# Side-chain requirements of a nanobody interface with bacterial DNA primase

The site considered here, on bacterial DNA primase, posed a problem of mixed chemistry. Its helices and an adjoining loop placed aliphatic side chains close to both acidic and basic ones, so a binder had to cover nonpolar surface while accommodating charges of either sign. All structures and outcomes described below came from computational prediction, and none was measured in an experiment.

Target sequence: MVEMTMQVPDKLAQRLRPMSPWLATVLELSLVRFKTPAVQTASEIIDFLSTGPSLSDVAAYTVSERAQERLRRLLALNEAGMLSSEEQAELDEIEQIEHIMTLLKAQARKQSAGEANE

Starting nanobody: EVQLLESGGGEVQPGGSLRLSCAASGFTISRYYMSWYRQAPGKQREWVSTIYADGSTDYAESVKGRFTISRDNAKNTLYLQMSSLRAEDTAVYYCAAGFELLVPIGQPEYWGQGTLVTVKP

Structure prediction before any mutation:
Amino acid sequence: MVEMTMQVPDKLAQRLRPMSPWLATVLELSLVRFKTPAVQTASEIIDFLSTGPSLSDVAAYTVSERAQERLRRLLALNEAGMLSSEEQAELDEIEQIEHIMTLLKAQARKQSAGEANE
Amino acid sequence: EVQLLESGGGEVQPGGSLRLSCAASGFTISRYYMSWYRQAPGKQREWVSTIYADGSTDYAESVKGRFTISRDNAKNTLYLQMSSLRAEDTAVYYCAAGFELLVPIGQPEYWGQGTLVTVKP
């Protein structure tokens, strides 16, 4: 764990403040450098985190119905051996998102348990 | 096709031990949350334990210290080591899995058929 400090314009600071507890995750998602439609799933997660959700909201979060339908289709095509190379790349990027979100939700559940003791 | 197949159930004396296995196919278990549930006759299905993608674990209070969830990624298999078994542990045990982006932990999408554990009175 390291501390990083930076100066930002006032307008940017206002945009970042609500997502402050989740900013590291937003940056991780941005750094994946998406090249497929998986960027749409990453974008909706970033939108969610930018609203300043509670720890329990984050722990229970799932993506939109549209994103779920797309992911289920990619998984079904993968099971059938019918993924194109483009669809394989998309599924690979979705799995990176899955990994990032799994770690975030695990942290949120642990922090929620600690707060309940207050 | 995602499939979960439990095994290892059987009859055991109080104080005894069993290890349940859940062989997974159609996905890589290390990227998913994996859970055990159980259902005693006439009762609602209850959560027993979860292992998360990062390897961390969680347990129901009724089984803490007696049950251990684990996985073998090379065999794509989930385990539940049960020890100090009691009559109230008698149930059909179910393996379950989910993908965090699709479903919350409490609502796993994929389920096995179940394996019966009977602890004799």

Residues are numbered sequentially along each chain, without an antibody numbering scheme. Each round applied one or more swaps to the parent sequence, meaning the best design obtained up to that point.

## CDR3 and the nonpolar surface

In the starting model, the binder's third complementarity-determining region (CDR3) supplied most of the interface. Its Phe99, Leu101 and Leu102 gathered around target Leu71, while its Glu100 paired with target Lys105 and Arg109. Further salt bridges joined binder Arg31 to target Glu95 and binder Glu109 to target Arg72.

Round 1 introduced V103N in CDR3, and predicted binding was improved. Valine had only grazed target Thr62 and Arg72, and asparagine did the same, so the contacts did not explain the gain. A polar amide may simply have suited this lightly engaged position. The swap was carried forward.

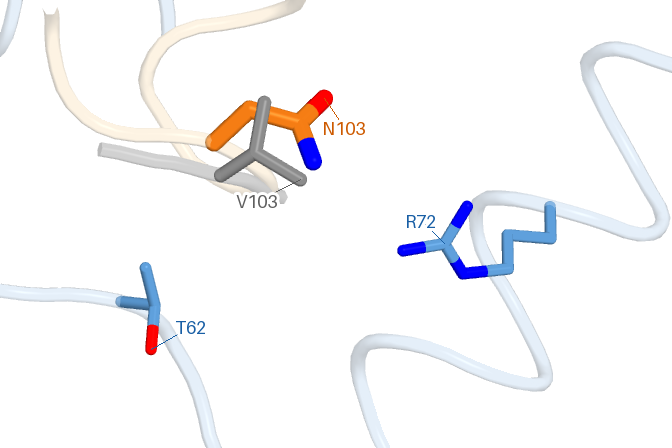
V103N beside target Thr62 and Arg72, with the old side chain in gray, the new one in orange and target residues in blue. Here and below, any dashes link polar atoms that lie close in one sampled model; a bond that most other predictions lack is treated as absent in the text.

In round 2, L101K was computed to be strongly unfavorable and was discarded. Binder Leu101 had nestled among target Val63, Leu71, Ile97, Glu98 and Met101, with its backbone hydrogen-bonded to that of Val63. The lysine variant could not be placed reliably on the target, plausibly because a charged amine is costly to bury in such nonpolar surroundings.

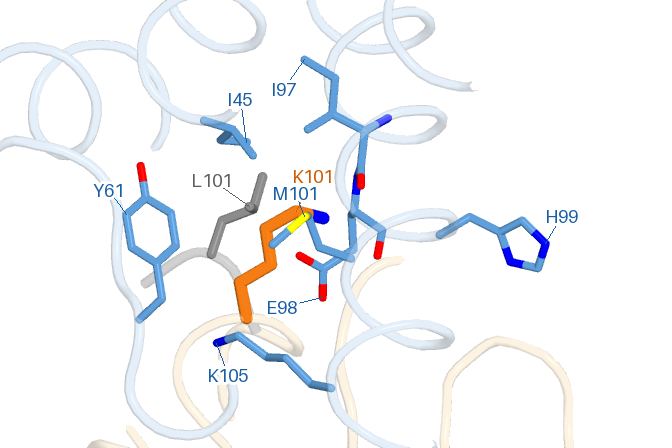
L101K laid onto the earlier design's pose, with target Ile45, Tyr61, Ile97, Glu98 and Met101.

L102F, in round 3, left predicted binding essentially unchanged. Leucine had rested against target Gln68, Leu71 and Arg72, whereas phenylalanine, in a shifted pose, kept Leu71 and reached Thr41, Val63, Ala67, Ile94 and Glu98. Binder Asp54 gained a salt bridge to target Arg109, but binder Arg31 lost its packing against target Glu95. Gains and losses apparently cancelled, and the parent sequence was retained.

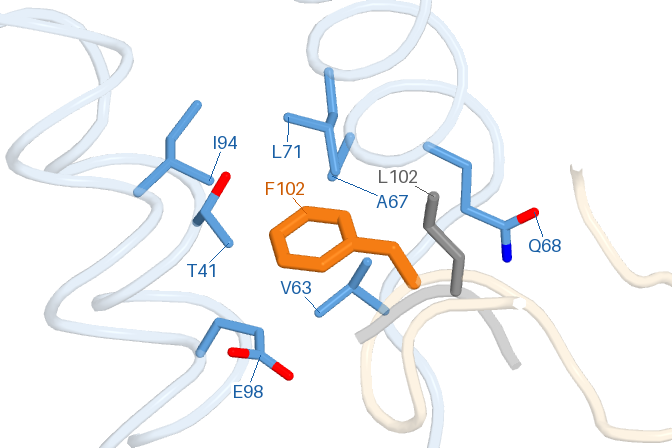
L102F among target Thr41, Val63, Ala67, Gln68, Leu71, Ile94 and Glu98.

Round 4 tested L101R, which was expected to reduce affinity sharply and was not kept. As with lysine, no dependable pose emerged. Both side chains have long aliphatic stems, so their charged ends probably made them poor substitutes for leucine between target Val63, Ile97 and Met101, despite the nearby Glu98.

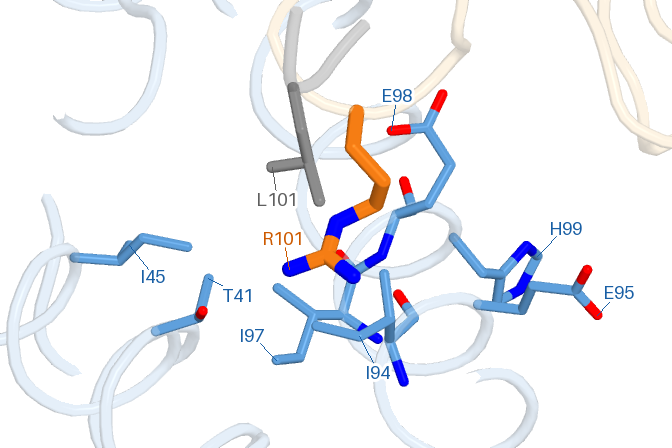
L101R superimposed on the earlier design's pose, with target Ile45, Ile94, Glu95, Ile97 and Glu98.

Round 5 combined F99R, L102Q and I105P in CDR3, and the modelled interface improved. Binder Phe99 had lain against target Leu71 and Glu98; arginine instead leaned on Leu75 and formed a salt bridge with Glu98. Binder Gln102 preserved leucine's contact with target Gln68 and Leu71, gave up Arg72 and added a hydrogen bond to the Gln68 backbone. At binder position 105, isoleucine's contact with target Arg109 gave way to a proline that just brushed target Ala59.

The new polar interactions suited a helical surface that mixes leucines with polar groups, and proline may have stiffened the loop, but this round could not apportion the credit. All three swaps joined V103N in the parent sequence.

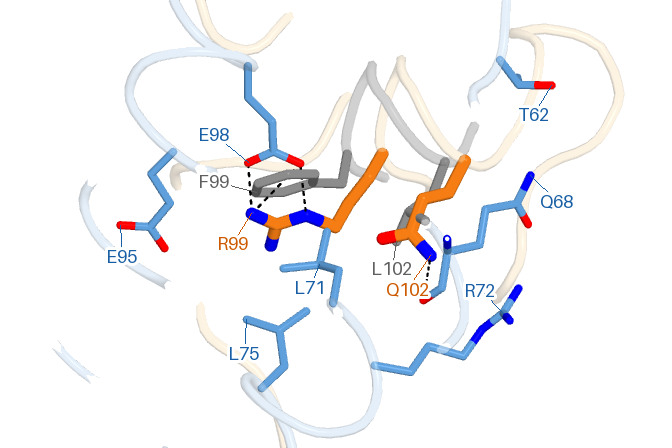
L102Q and F99R with target Gln68, Leu71, Arg72, Leu75, Glu95 and Glu98.

## The CDR2 and CDR1 flanks

In round 6, the CDR2 swap Y52E underperformed badly in silico and was dropped. Tyrosine had lain against target Arg109, but glutamate contacted target Thr102 instead of pairing with that arginine. Binder Glu100 also exchanged its salt bridge to target Arg109 for one to Lys105. The broad aromatic ring seems to have served this spot better than an additional negative charge.

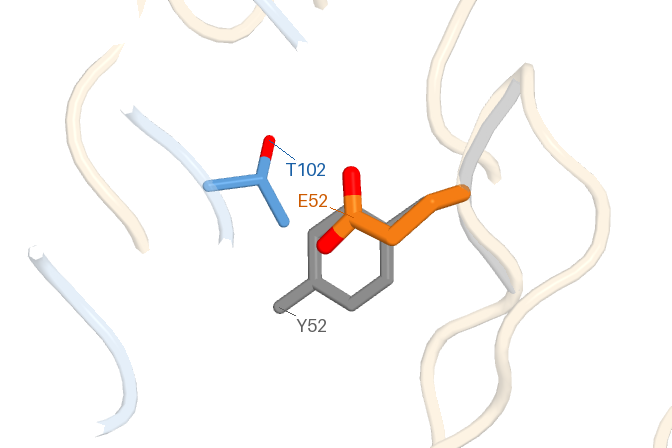
Y52E near target Thr102, with the old binder laid onto the new pose.

Round 7 made the CDR1 swap F27V, which was expected to enhance affinity. Neither residue held a persistent contact with the target. Elsewhere, binder Asp54 moved from target Thr102 to Ala106 and formed a salt bridge with target Arg109, while binder Glu109 regained its pairing with target Arg72. The effect was presumably indirect, perhaps arising from how the loops settled around a smaller side chain. Val27 entered the parent sequence.

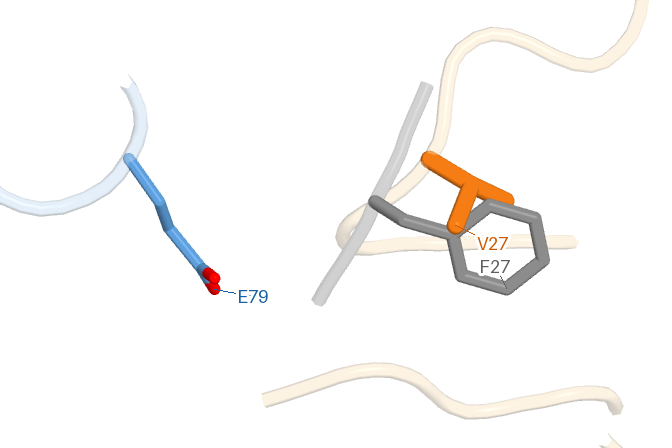
F27V shown with target Glu79.

## CDR3 from the acidic patch to the target loop

With R99Y in round 8, the modelled interface deteriorated severely, and the swap was rejected. In the parent sequence, binder Arg99 now lay along target Leu71 and Leu75 and formed salt bridges with Glu95 and Glu98. Tyrosine still contacted Leu71 and Glu98 but had no charge to offer the acidic patch. Binder Asp54 also lost its hold on target Ala106 and Arg109.

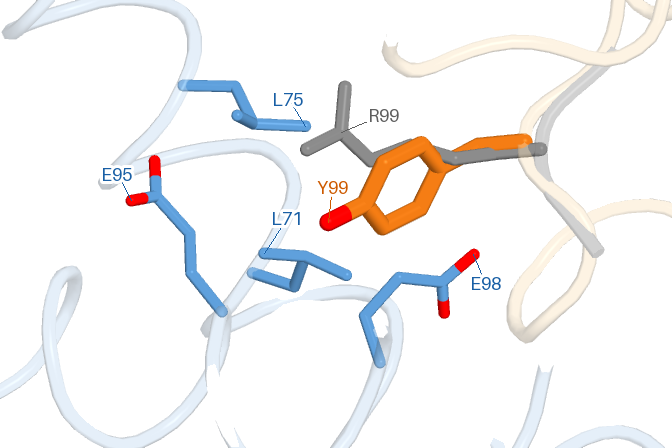
R99Y facing target Leu71, Leu75, Glu95 and Glu98.

Round 9 restored the original residue through R99F, and predicted binding was greatly reduced. Like tyrosine, phenylalanine met target Leu71 and Glu98 without the salt bridges, and binder Pro105 lost contact with target Ala60. This reversion isolated one swap from round 5 and indicated that arginine mattered in its own capacity, at least in this background. Arg99 stayed.

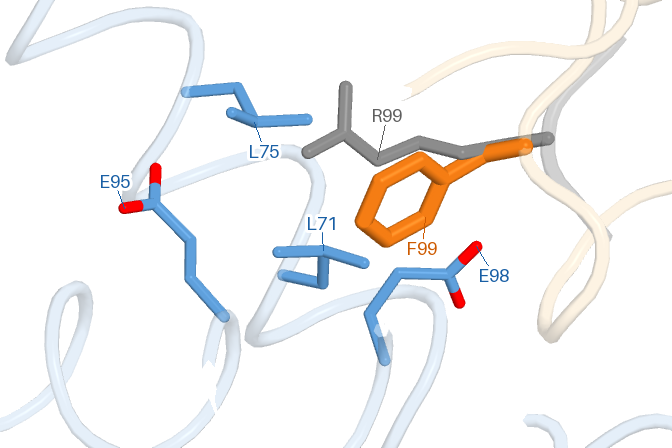
R99F alongside target Leu71, Leu75, Glu95 and Glu98.

P105S, the swap in round 10, was computed to be highly unfavorable and was set aside. Proline had rested against target Ala60, and the serine variant yielded no trustworthy pose. So large an effect from so modest a contact suggested a conformational role: the proline ring restricts the backbone and may have held CDR3 in shape.

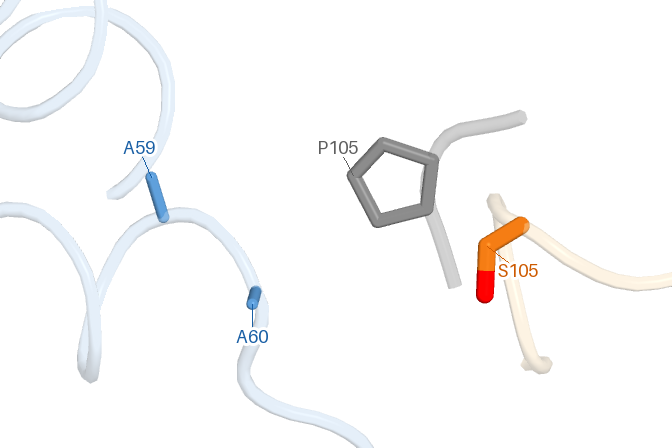
P105S next to target Ala59 and Ala60.

Round 11 applied Y52D, E100V and Q102P together, and the variant heavily underperformed the parent sequence in silico. It could not be positioned with confidence and was abandoned. The swaps removed the ring and the carboxylate that binder Tyr52 and Glu100 had presented to target Arg109, along with the glutamine that had hydrogen-bonded to the backbone of target Gln68. Proline could also have distorted the loop beside binder Leu101, but no single cause could be identified.

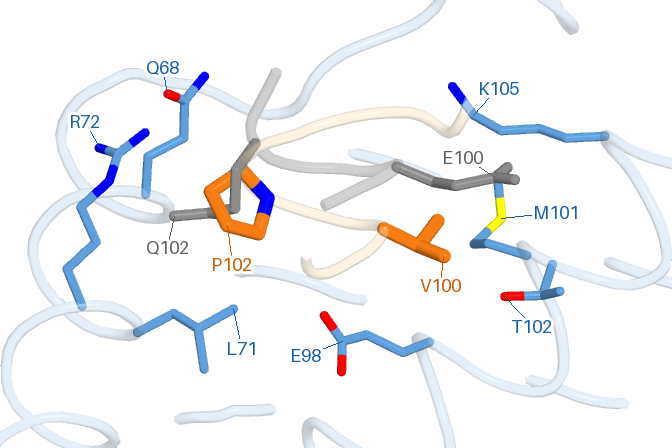
Q102P and E100V with target Gln68, Leu71, Glu98, Met101 and Lys105.

## The CDR1 edge and the basic patch

In round 12, the CDR1 swap Y32W was expected to reduce affinity and was not adopted. Tyrosine had made only glancing contact with target Leu75, and the larger tryptophan found no lasting partner. These sparse contacts offered little explanation for the result.

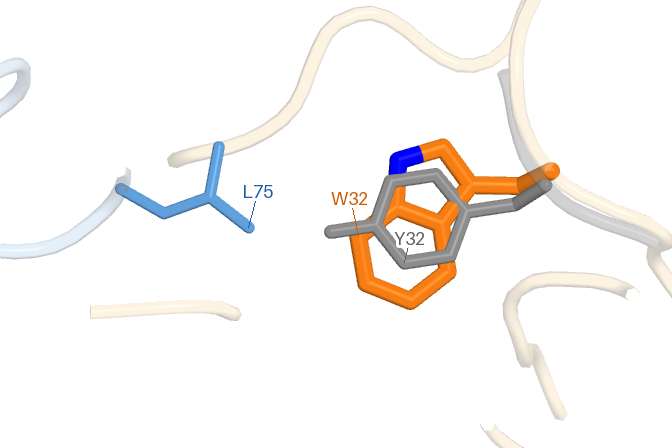
Y32W shown with target Leu75.

Round 13 tested Y52T in CDR2, and the modelled interface deteriorated markedly. Threonine scarcely reached target Arg109, against which tyrosine had rested. The salt bridges from binder Asp54 to target Arg109 and from binder Glu109 to target Arg72 also disappeared. Together with Y52E, this pointed to a need for the ring itself, since a neutral replacement fared poorly too. Tyr52 was retained.

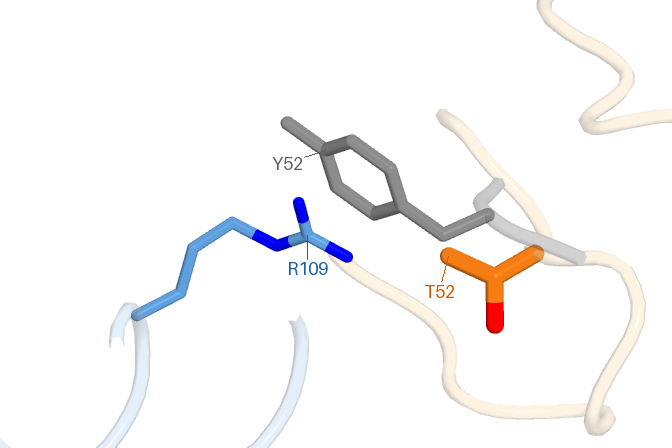
Y52T beside target Arg109.

After D54Y in round 14, predicted binding was much reduced, leaving the parent sequence as it was. This CDR2 aspartate had contacted target Ala106 and paired with Arg109, whereas tyrosine lay against target His99. The losses extended to the packing of binder Arg31 against target Glu95 and of binder Leu101 against target Tyr61. A compact acid probably matched this basic stretch of helix better than a bulky neutral ring.

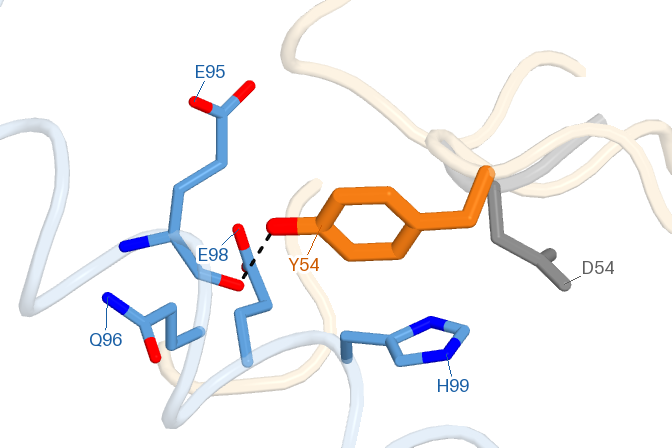
D54Y with target Glu95, Gln96, Glu98 and His99, the old binder overlaid on the new pose.

Round 15 introduced E100Y in CDR3, which was computed to be unfavorable. Glutamate had lain along target Lys105, made a backbone hydrogen bond to it and formed a salt bridge with Arg109. Tyrosine covered target Met101, Thr102 and Lys105 and hydrogen-bonded to Arg109, with its backbone bond now going to Glu98. Binder Asp54 lost its own salt bridge to that arginine, and binder Gln102 its hydrogen bond to target Gln68. Broader packing apparently did not repay the lost polar interactions, and the swap was discarded.

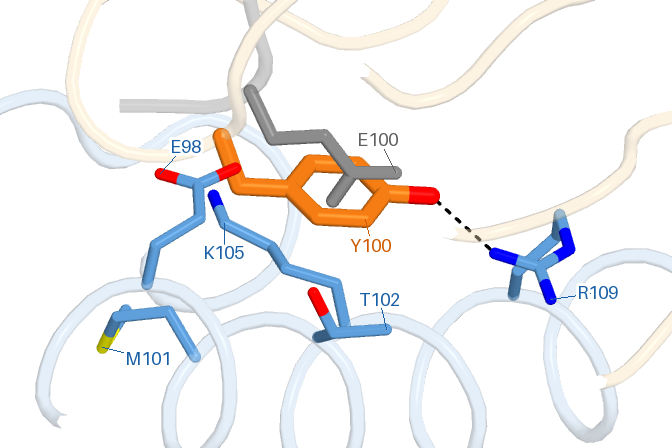
E100Y among target Glu98, Met101, Thr102, Lys105 and Arg109.

## CDR3 across the target helices

Round 16 combined R99N, P104N and P105Y, which were expected to reduce affinity substantially. The binder adopted a different pose, in which its Asn99 made no stable contact in place of arginine's salt bridges. Binder Pro104 and Pro105 had rested on target Thr62 and Ala60, respectively. The new Asn104 merely skimmed target Gln68, Leu71 and Glu98, while Tyr105 lay among target residues including Val63, Leu71, Ile94 and Ile97. That extensive nonpolar contact did not seem to compensate for the combined changes, and none was carried forward.

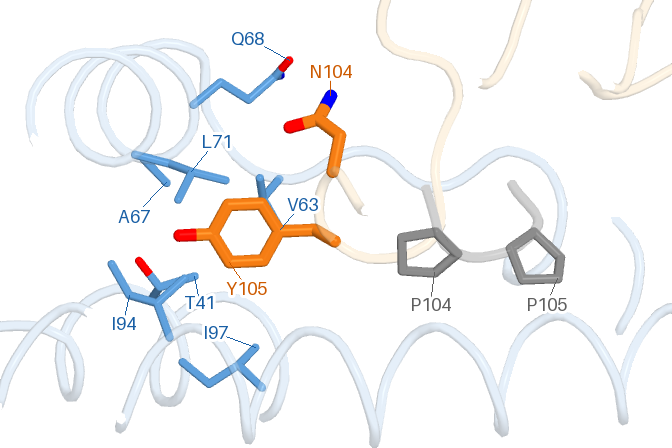
P105Y and P104N with target Val63, Gln68, Leu71, Ile94 and Ile97, the old binder laid onto the new pose.

In round 17, R99I underperformed in silico by a wide margin and was rejected. Isoleucine only brushed target Leu71, Leu75 and Glu98 and could not reproduce arginine's salt bridges. Binder Arg31 picked up a pairing with target Glu98, but binder Glu100 lost its backbone hydrogen bond to target Lys105. As with the aromatic replacements, hydrophobicity alone appeared insufficient at this position.

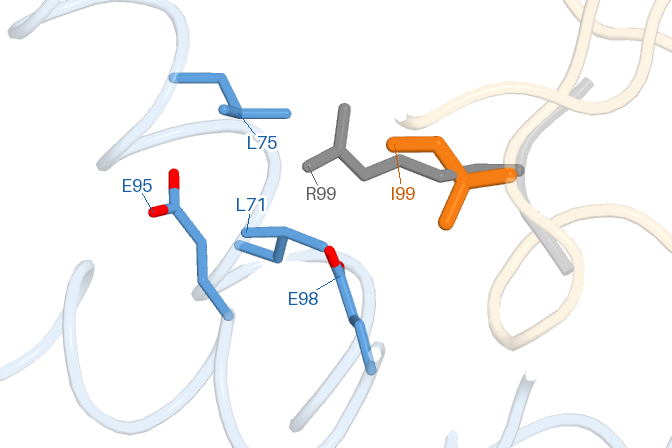
R99I opposite target Leu71, Leu75, Glu95 and Glu98.

## The interface as a whole

The best design was the parent sequence established in round 7, carrying F27V, F99R, L102Q, V103N and I105P. It far outperformed the starting nanobody in silico, and its interface was predicted with confidence.

Final sequence: EVQLLESGGGEVQPGGSLRLSCAASGVTISRYYMSWYRQAPGKQREWVSTIYADGSTDYAESVKGRFTISRDNAKNTLYLQMSSLRAEDTAVYYCAAGRELQNPPGQPEYWGQGTLVTVKP

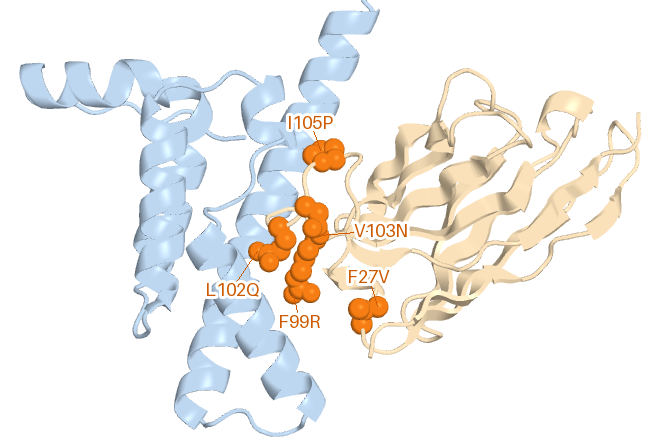
The whole final complex, with the target in pale blue, the binder in pale orange and the side chains that differ from the start as orange spheres.

The predictions favored a nonpolar anchor flanked by complementary charges. Binder Leu101 provided the anchor against target Tyr61, Val63 and Met101. Binder position 99 was best served by arginine, whose stem could lie along target Leu71 and Leu75 while its charged end met Glu95 and Glu98, with binder Arg31 also engaging Glu95. Around target Arg109, the preferred arrangement was an aromatic ring at binder position 52 and acids at positions 54 and 100.

In supporting roles, the models favored proline at binder position 105, asparagine at 103 and valine at 27, although these had little or no direct contact with the target. Binder Gln102 offered a hydrogen bond to the target backbone, but its separate contribution was never isolated.

The predictions argued against a positive charge at binder position 101, an uncharged residue at 99, and removal of the binder's Tyr52 or Pro105. They also disfavored trading a salt bridge for aromatic bulk, which reduced predicted binding at positions 54, 99 and 100 alike.